Tuning a nanobody against a KTSC domain-containing protein

The starting design is a 122-residue nanobody that rests its binding loops against strands, loops and a helix of a KTSC domain-containing protein from Gammaproteobacteria. Every structure and outcome here comes from computer modelling, with nothing measured in the lab.

Target, possibly one domain of the protein: MANSTHGLTDMCIEIYYESDPIMGVNTSYDLNGKRHYDFFSSLYLFNVWASFEFSNSELIEVTNNNYHQLVEQGKI

Starting nanobody: QVQLQESGGGLVQPGGSLTLSCAASGYISSNGNIGWFRQAPGKENEGVAAIAIGSGITTYADSVKGRFTISRDNAKDTVYLRMNSLKPEDTAIYYCASREGFGFRPEYYKYWGQGTQVTVSS

The predicted pose of the binder on its target:
Amino acid sequence: MANSTHGLTDMCIEIYYESDPIMGVNTSYDLNGKRHYDFFSSLYLFNVWASFEFSNSELIEVTNNNYHQLVEQGKI
Amino acid sequence: QVQLQESGGGLVQPGGSLTLSCAASGYISSNGNIGWFRQAPGKENEGVAAIAIGSGITTYADSVKGRFTISRDNAKDTVYLRMNSLKPEDTAIYYCASREGFGFRPEYYKYWGQGTQVTVSS
Repeated sequence: MANSTHGLTDMCIEIYYESDPIMGVNTSYDLNGKRHYDFFSSLYLFNVWASFEFSNSELIEVTNNNYHQLVEQGKI
Repeated sequence: QVQLQESGGGLVQPGGSLTLSCAASGYISSNGNIGWFRQAPGKENEGVAAIAIGSGITTYADSVKGRFTISRDNAKDTVYLRMNSLKPEDTAIYYCASREGFGFRPEYYKYWGQGTQVTVSS
């Protein structure tokens, strides 16, 4: 049985992203007490970046269902 | 409460340049952004450019990339949209707006200016 390295050696962070087919993908995440922002011209590039830079991250899409709660919780 | 006021619109020939200003009064969160949107008659409101208040990171619609530049004055709550190489299809009412979080979805923008007309024609 293959061992999962998810959550064993890497920090698991939450990466929030807002995707638009024309404008691209806007992202934010907290790392070491500081909020970082990044932009990708496509969802493909965003997913490639996340898999290489933060392989153990949780990718959370900002949608109409969670936007206001995420703002209230200070996550975005 | 945030108040936003656009200025700098006008009539310009194709290939011309124009700089729009967005003066903001009131509190804008460092986690938010200011964006420019435009709406031509009979078309949906579309995002043009945005700048994240805290980081200064900018984004652009593909249709304006390389021609438009969004910037912010460090000493002022003013955001600029410098528009170069204007085309007839850039004709629209341009709005500045602000939101919490970083993105282009217009439904998340809480405060909107009244708009400034940009017309590109011979």

Numbering runs sequentially along each chain, without an antibody scheme. The nanobody's third loop, CDR3, makes most of the contacts. Its Arg99 forms a salt bridge with target Glu18, Phe102 lies against target Asn26 and Tyr37, and Tyr108 meets target Glu18, Thr63, Asn64 and Tyr67. CDR1 and CDR2 also reach target Tyr37. Each trial edits the current lead, the best design so far, and is compared with it.

What does serine in place of Tyr108 do to the nanobody's CDR3?

Prediction: The edit is expected to hurt. Tyrosine packs against target Glu18, Asn64 and Tyr67 and hydrogen-bonds to Thr63 and Asn64. With serine, the nanobody has no reliable placement. A small side chain probably cannot replace the ring's broad surface.

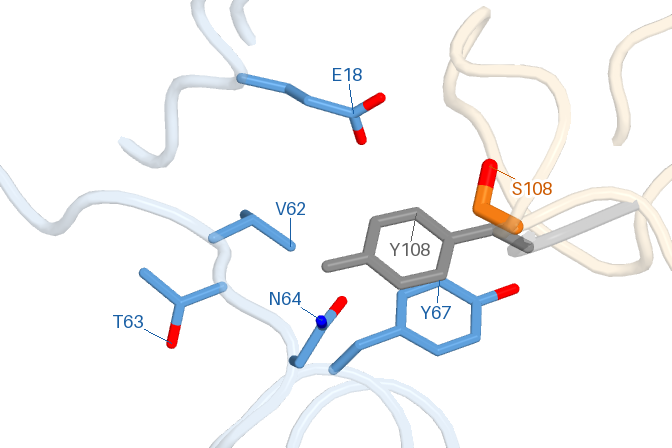
Serine in place of Tyr108, overlaid on the earlier pose near target Glu18, Asn64 and Tyr67, with the old side chain gray, the new one orange and target residues blue. Each close-up shows one of several predicted models, with close polar atoms joined by dashes; a bond that most other predictions lack is treated as absent in the text.

How about aspartate in place of Arg105, also in CDR3?

Prediction: The modelled interaction gets weaker. Arginine lies against target Glu18 and shares a backbone hydrogen bond with it, while the variant's position is uncertain. Putting a negative charge beside that glutamate is a plausible cause.

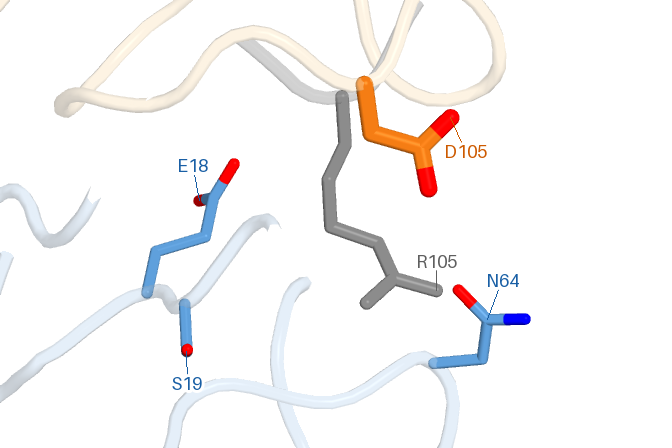
Aspartate in place of Arg105, overlaid on the earlier pose by target Glu18 and Ser19.

What happens with aspartate in place of Ser55, in CDR2?

Prediction: This is computed to be favorable, and the variant becomes the current lead. Both side chains pack against target Tyr37. The nanobody's Thr59 gains a hydrogen bond to target Asn26, so the benefit may come from a small adjustment of the loop.

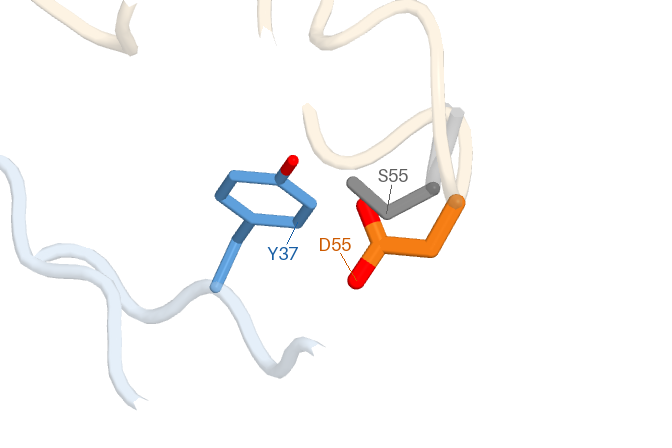
Aspartate in place of Ser55, beside target Tyr37.

What about threonine in place of Asn31 in CDR1, lysine in place of Thr59 and valine in place of Phe104 in CDR3?

Prediction: Together they are expected to hurt. In the current lead, Asn31 only grazes the target, Thr59 meets target Asn26 and Phe39, and Phe104 packs on target Met23 and Asn26. The variant has no dependable pose, and this trial cannot separate the edits.

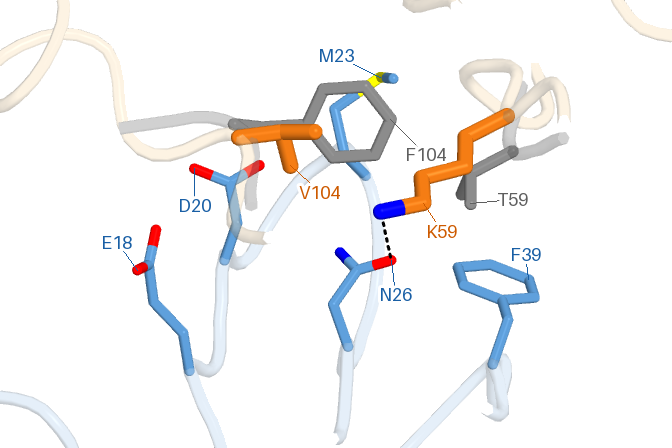
Valine in place of Phe104 and lysine in place of Thr59, with target Met23, Asn26 and Phe39.

How does the nanobody fare with leucine in place of Phe102?

Prediction: The modelled interaction gets much weaker. Phenylalanine rests on target Asn26 and Tyr37, and with leucine the model cannot settle on a pose. Both are hydrophobic, which suggests that this strand surface needs the ring's flat shape or size.

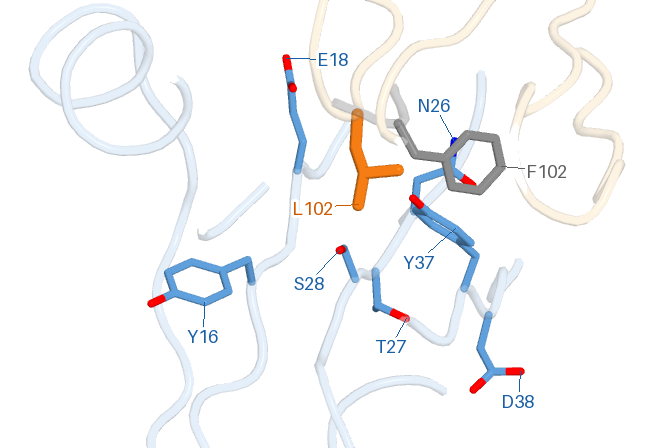
Leucine in place of Phe102, near target Asn26 and Tyr37.

What follows from tryptophan in place of Thr59, with tyrosine in place of Glu100 and serine in place of Glu107 in CDR3?

Prediction: The set is predicted to be very harmful. Thr59 hydrogen-bonds to target Asn26, Glu100 meets target Tyr67 and Val71 on the helix, and Glu107 brushes target Asn64. The new rings may crowd these sites, but no trustworthy pose emerges to show it.

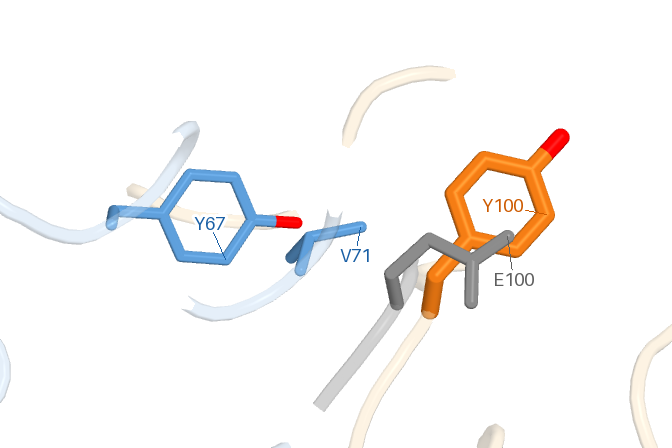
Tyrosine in place of Glu100, overlaid on the earlier pose by target Tyr67 and Val71.

What does valine in place of Phe104 do alone?

Prediction: It is expected to help, and it joins Asp55 in the current lead. Valine keeps the backbone hydrogen bond to target Glu18 and the packing on Met23, while trading contact with Asn26 for Asp20. A compact side chain may fit this target loop better. The earlier setback involving valine therefore points to Thr31, Lys59 or the combination.

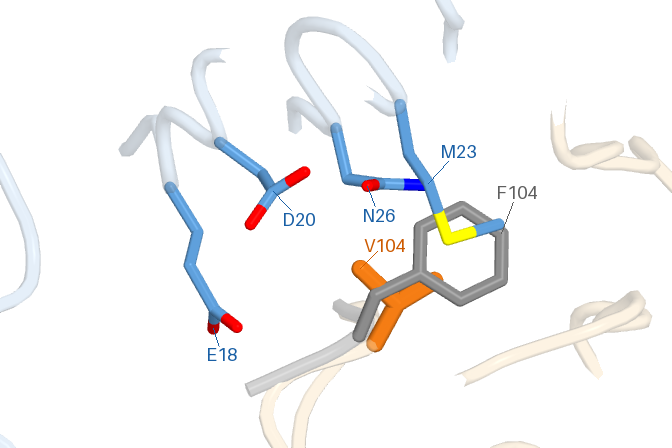
Valine in place of Phe104, among target Glu18, Asp20, Met23 and Asn26.

How about tyrosine in place of Asn31, valine in place of Ile57 in CDR2 and tyrosine in place of Glu107?

Prediction: This is computed to be strongly unfavorable. Asn31 now packs on target Ile76, Ile57 covers target Tyr37 and Asp38, and Glu107 hardly reaches the target. Added bulk or lost packing could be responsible, but the variant's placement is too uncertain to say.

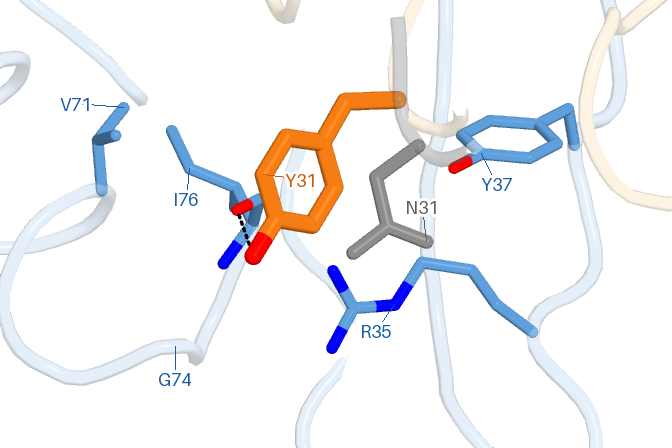
Tyrosine in place of Asn31, near target Arg35, Tyr37 and Ile76.

What if CDR3 takes isoleucine in place of Phe102, phenylalanine in place of Arg105 and tryptophan in place of Tyr108?

Prediction: The modelled interaction becomes far weaker. The original residues span target Asn26 and Tyr37, Glu18 and Ser19, and the patch around Tyr67. No convincing pose remains. Losing the ring at 102 may be enough, so the other edits cannot be judged separately.

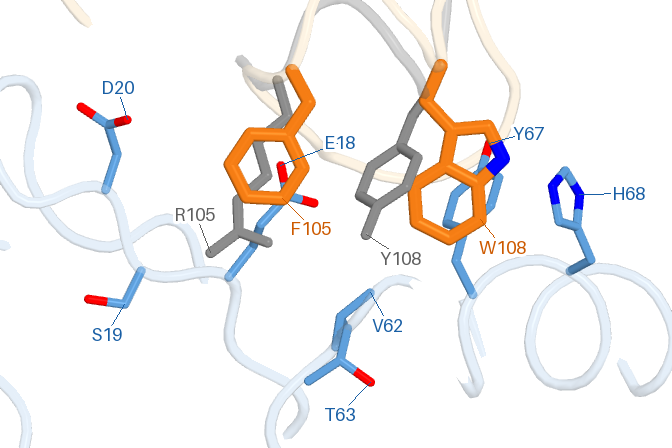
Tryptophan in place of Tyr108 and phenylalanine in place of Arg105, overlaid on the earlier pose near target Glu18, Ser19 and Tyr67.

What comes of glutamate in place of Asn31, lysine in place of Glu100 and phenylalanine in place of Tyr108?

Prediction: The trio is predicted to be helpful, and all three edits enter the current lead. Glu31 gives up contact with target Ile76. Lys100 keeps the backbone hydrogen bond to target Tyr67 and the packing on Val71, despite the reversed charge.

Phe108 loses tyrosine's hydrogen bonds to target Thr63 and Asn64, but packs against both, along with Glu18 and Tyr67, and gains a backbone hydrogen bond to Tyr67. The ring seems to matter more than its hydroxyl. Elsewhere, several backbone hydrogen bonds disappear, so the contacts do not fully explain the gain.

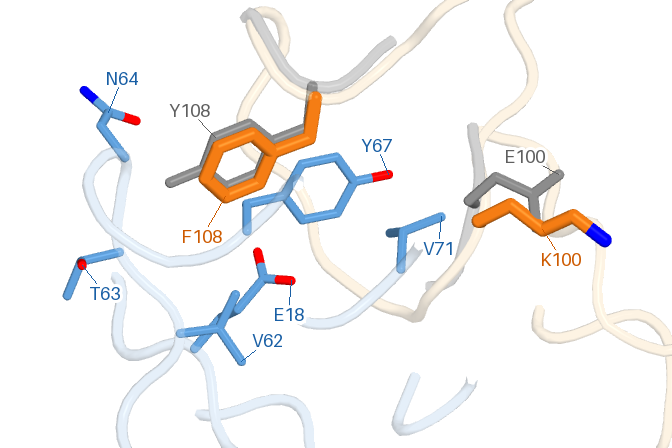
Phenylalanine in place of Tyr108 and lysine in place of Glu100, with target Glu18, Asn64, Tyr67 and Val71.

What about glutamine in place of Asn33 in CDR1, threonine in place of Ile53 in CDR2 and histidine in place of Phe108?

Prediction: These are expected to hurt badly, and the pose becomes unreliable. Asn33 and Ile53 have little or no contact with the target, so suspicion falls on histidine, a smaller, more polar ring for the patch around target Tyr67. The other edits could still disturb their loops.

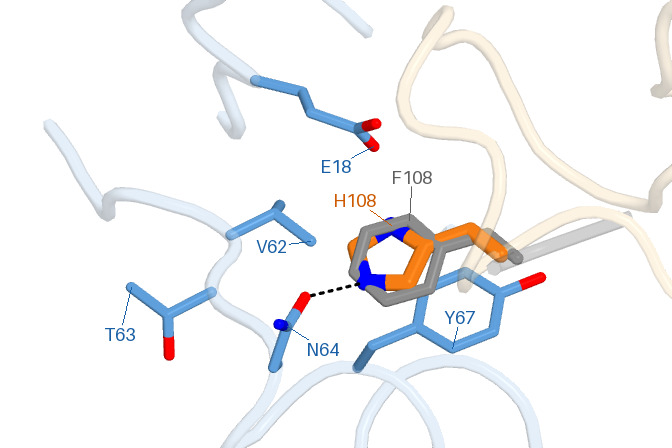
Histidine in place of Phe108, by target Glu18, Asn64 and Tyr67.

How does the design respond to serine in place of Thr58 in CDR2, glutamine in place of Phe102 and isoleucine in place of Phe108?

Prediction: The result is computed to be highly unfavorable. Thr58 only skims target Phe39, whereas the phenylalanines pack against target Tyr37 and Tyr67 respectively. Removing both rings likely explains why no clear pose is found.

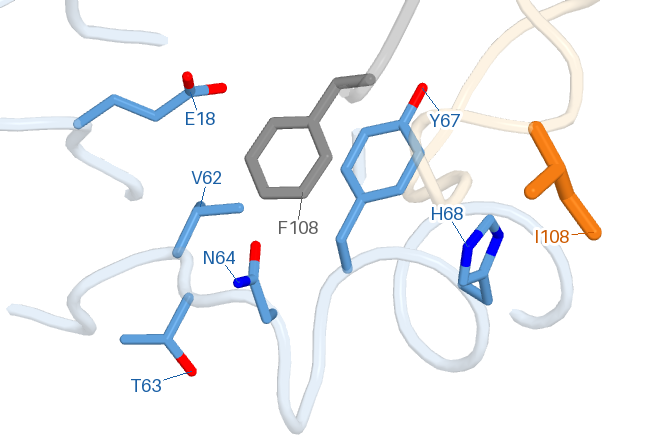
Isoleucine in place of Phe108, overlaid on the earlier pose near target Glu18, Asn64 and Tyr67.

What happens with isoleucine in place of Ala52 in CDR2, plus leucine in place of Gly101 and methionine in place of Phe102?

Prediction: The modelled interaction weakens sharply, leaving the placement in doubt. Ala52 and Phe102 both lie against target Tyr37, and Gly101 brushes target Ile76. Methionine may be a poor substitute for the ring, and the larger residues may also lack room.

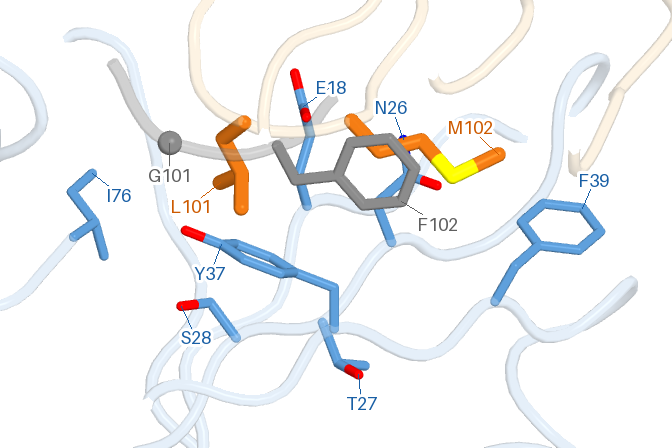
Methionine in place of Phe102 and leucine in place of Gly101, near target Asn26, Tyr37 and Ile76.

What about glutamine in place of Asp55, with lysine in place of Arg105 and arginine in place of Pro106 in CDR3?

Prediction: The combination is expected to help greatly and becomes the current lead. Gln55 still packs on target Tyr37, though without aspartate's hydrogen bond to its backbone. Lys105 exchanges a hydrogen bond to target Ser19 for packing and a backbone hydrogen bond with Glu18. Like proline, Arg106 makes no lasting contact.

The nanobody's Val104 also regains its backbone bond to target Glu18, Phe102 reaches target Phe39, and framework Glu46 meets target Ile22, while Thr59 loses its bond to target Asn26. CDR3 may be seated better, but no single edit can take the credit.

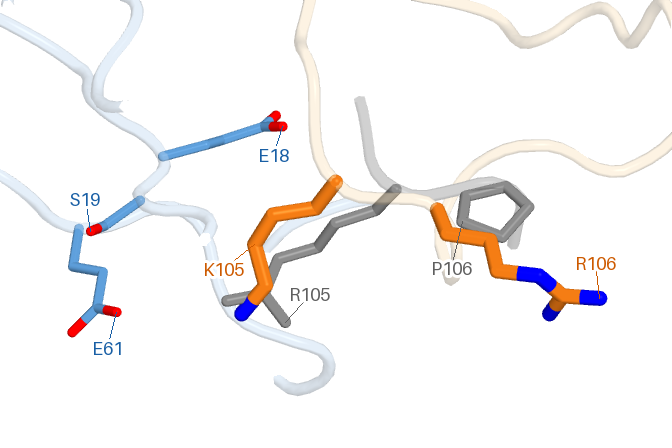
Lysine in place of Arg105 and arginine in place of Pro106, with target Glu18, Ser19 and Glu61.

What is the effect of asparagine in place of Glu31, with arginine in place of both Gly103 and Phe108 in CDR3?

Prediction: This is predicted to be very harmful. Asn31 reaches target Tyr37, and Arg103 gains a salt bridge to target Glu18. However, Arg108 only grazes target Asn64, abandoning the ring's broad packing. The pose shifts, and the nanobody's Gln55 and Ile57 leave target Tyr37. The new salt bridge apparently cannot offset these losses.

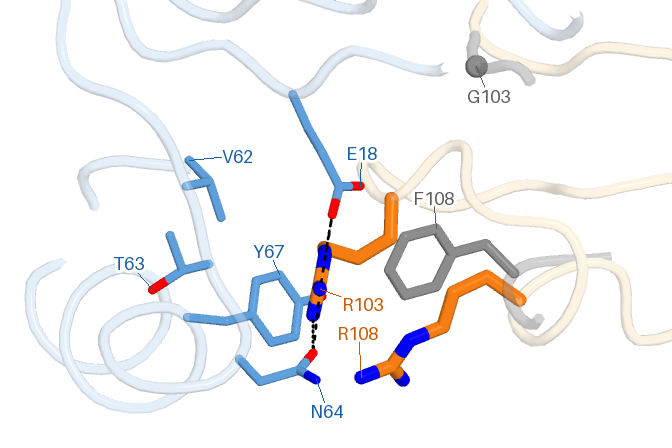
Arginine in place of Phe108 and Gly103, with the old binder overlaid on the new pose near target Glu18, Asn64 and Tyr67.

How about threonine in place of Phe102, by itself?

Prediction: It is expected to hurt a great deal. Phenylalanine spans target Tyr37 and Phe39, but threonine reaches only Tyr37. The nanobody's Ile57 also loses target Phe39, and Val104 loses its backbone bond to target Asn26. As with leucine, the missing ring is the likely cause.

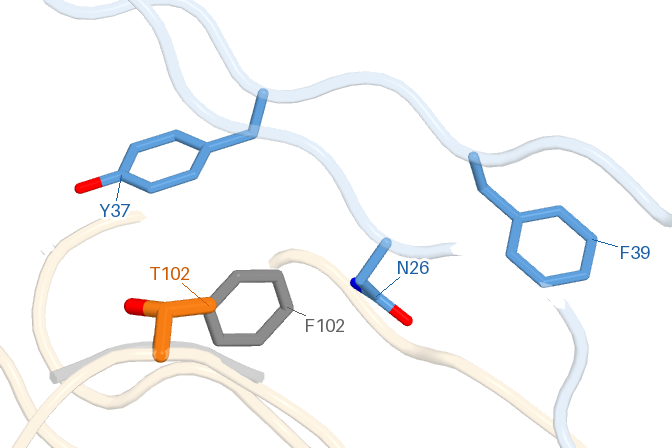
Threonine in place of Phe102, beside target Asn26, Tyr37 and Phe39.

The best design overall carries Glu31, Gln55, Lys100, Val104, Lys105, Arg106 and Phe108. Its modelled interaction is far stronger than the starting design's, and its interface is predicted with confidence.

Final nanobody: QVQLQESGGGLVQPGGSLTLSCAASGYISSEGNIGWFRQAPGKENEGVAAIAIGQGITTYADSVKGRFTISRDNAKDTVYLRMNSLKPEDTAIYYCASRKGFGVKREFYKYWGQGTQVTVSS

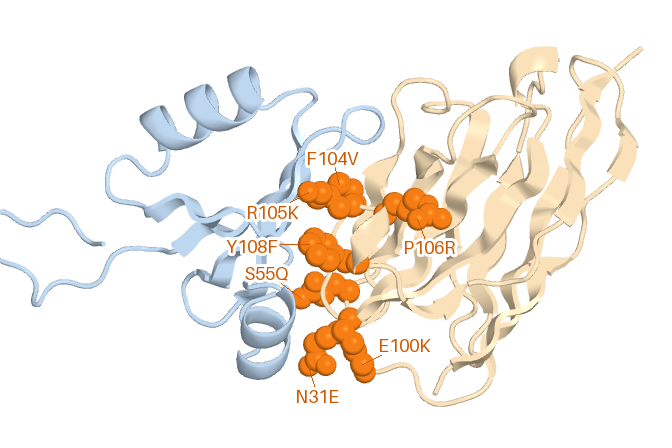
The final complex, with the target pale blue, the nanobody pale orange and side chains that differ from the start as orange spheres.

For this target, the predictions favor two aromatic anchors on the nanobody: phenylalanine at 102 against target Tyr37 and Phe39, and phenylalanine or tyrosine at 108 beside target Glu18, Asn64 and Tyr67. Between them, they favor compact valine at 104 by target Met23 and lysine or arginine at 105 by target Glu18. Arg99's salt bridge to that glutamate persists, though it is never tested.

Around these anchors, the best model has Gln55, Ile57 and Thr59 covering target Tyr37 and Phe39, and Lys100 against the target helix. Glutamine and lysine there arrive only alongside other edits, so their individual value is uncertain. The predictions argue against replacing Phe102 with a nonaromatic residue, shrinking position 108 to serine, or putting an acid at 105.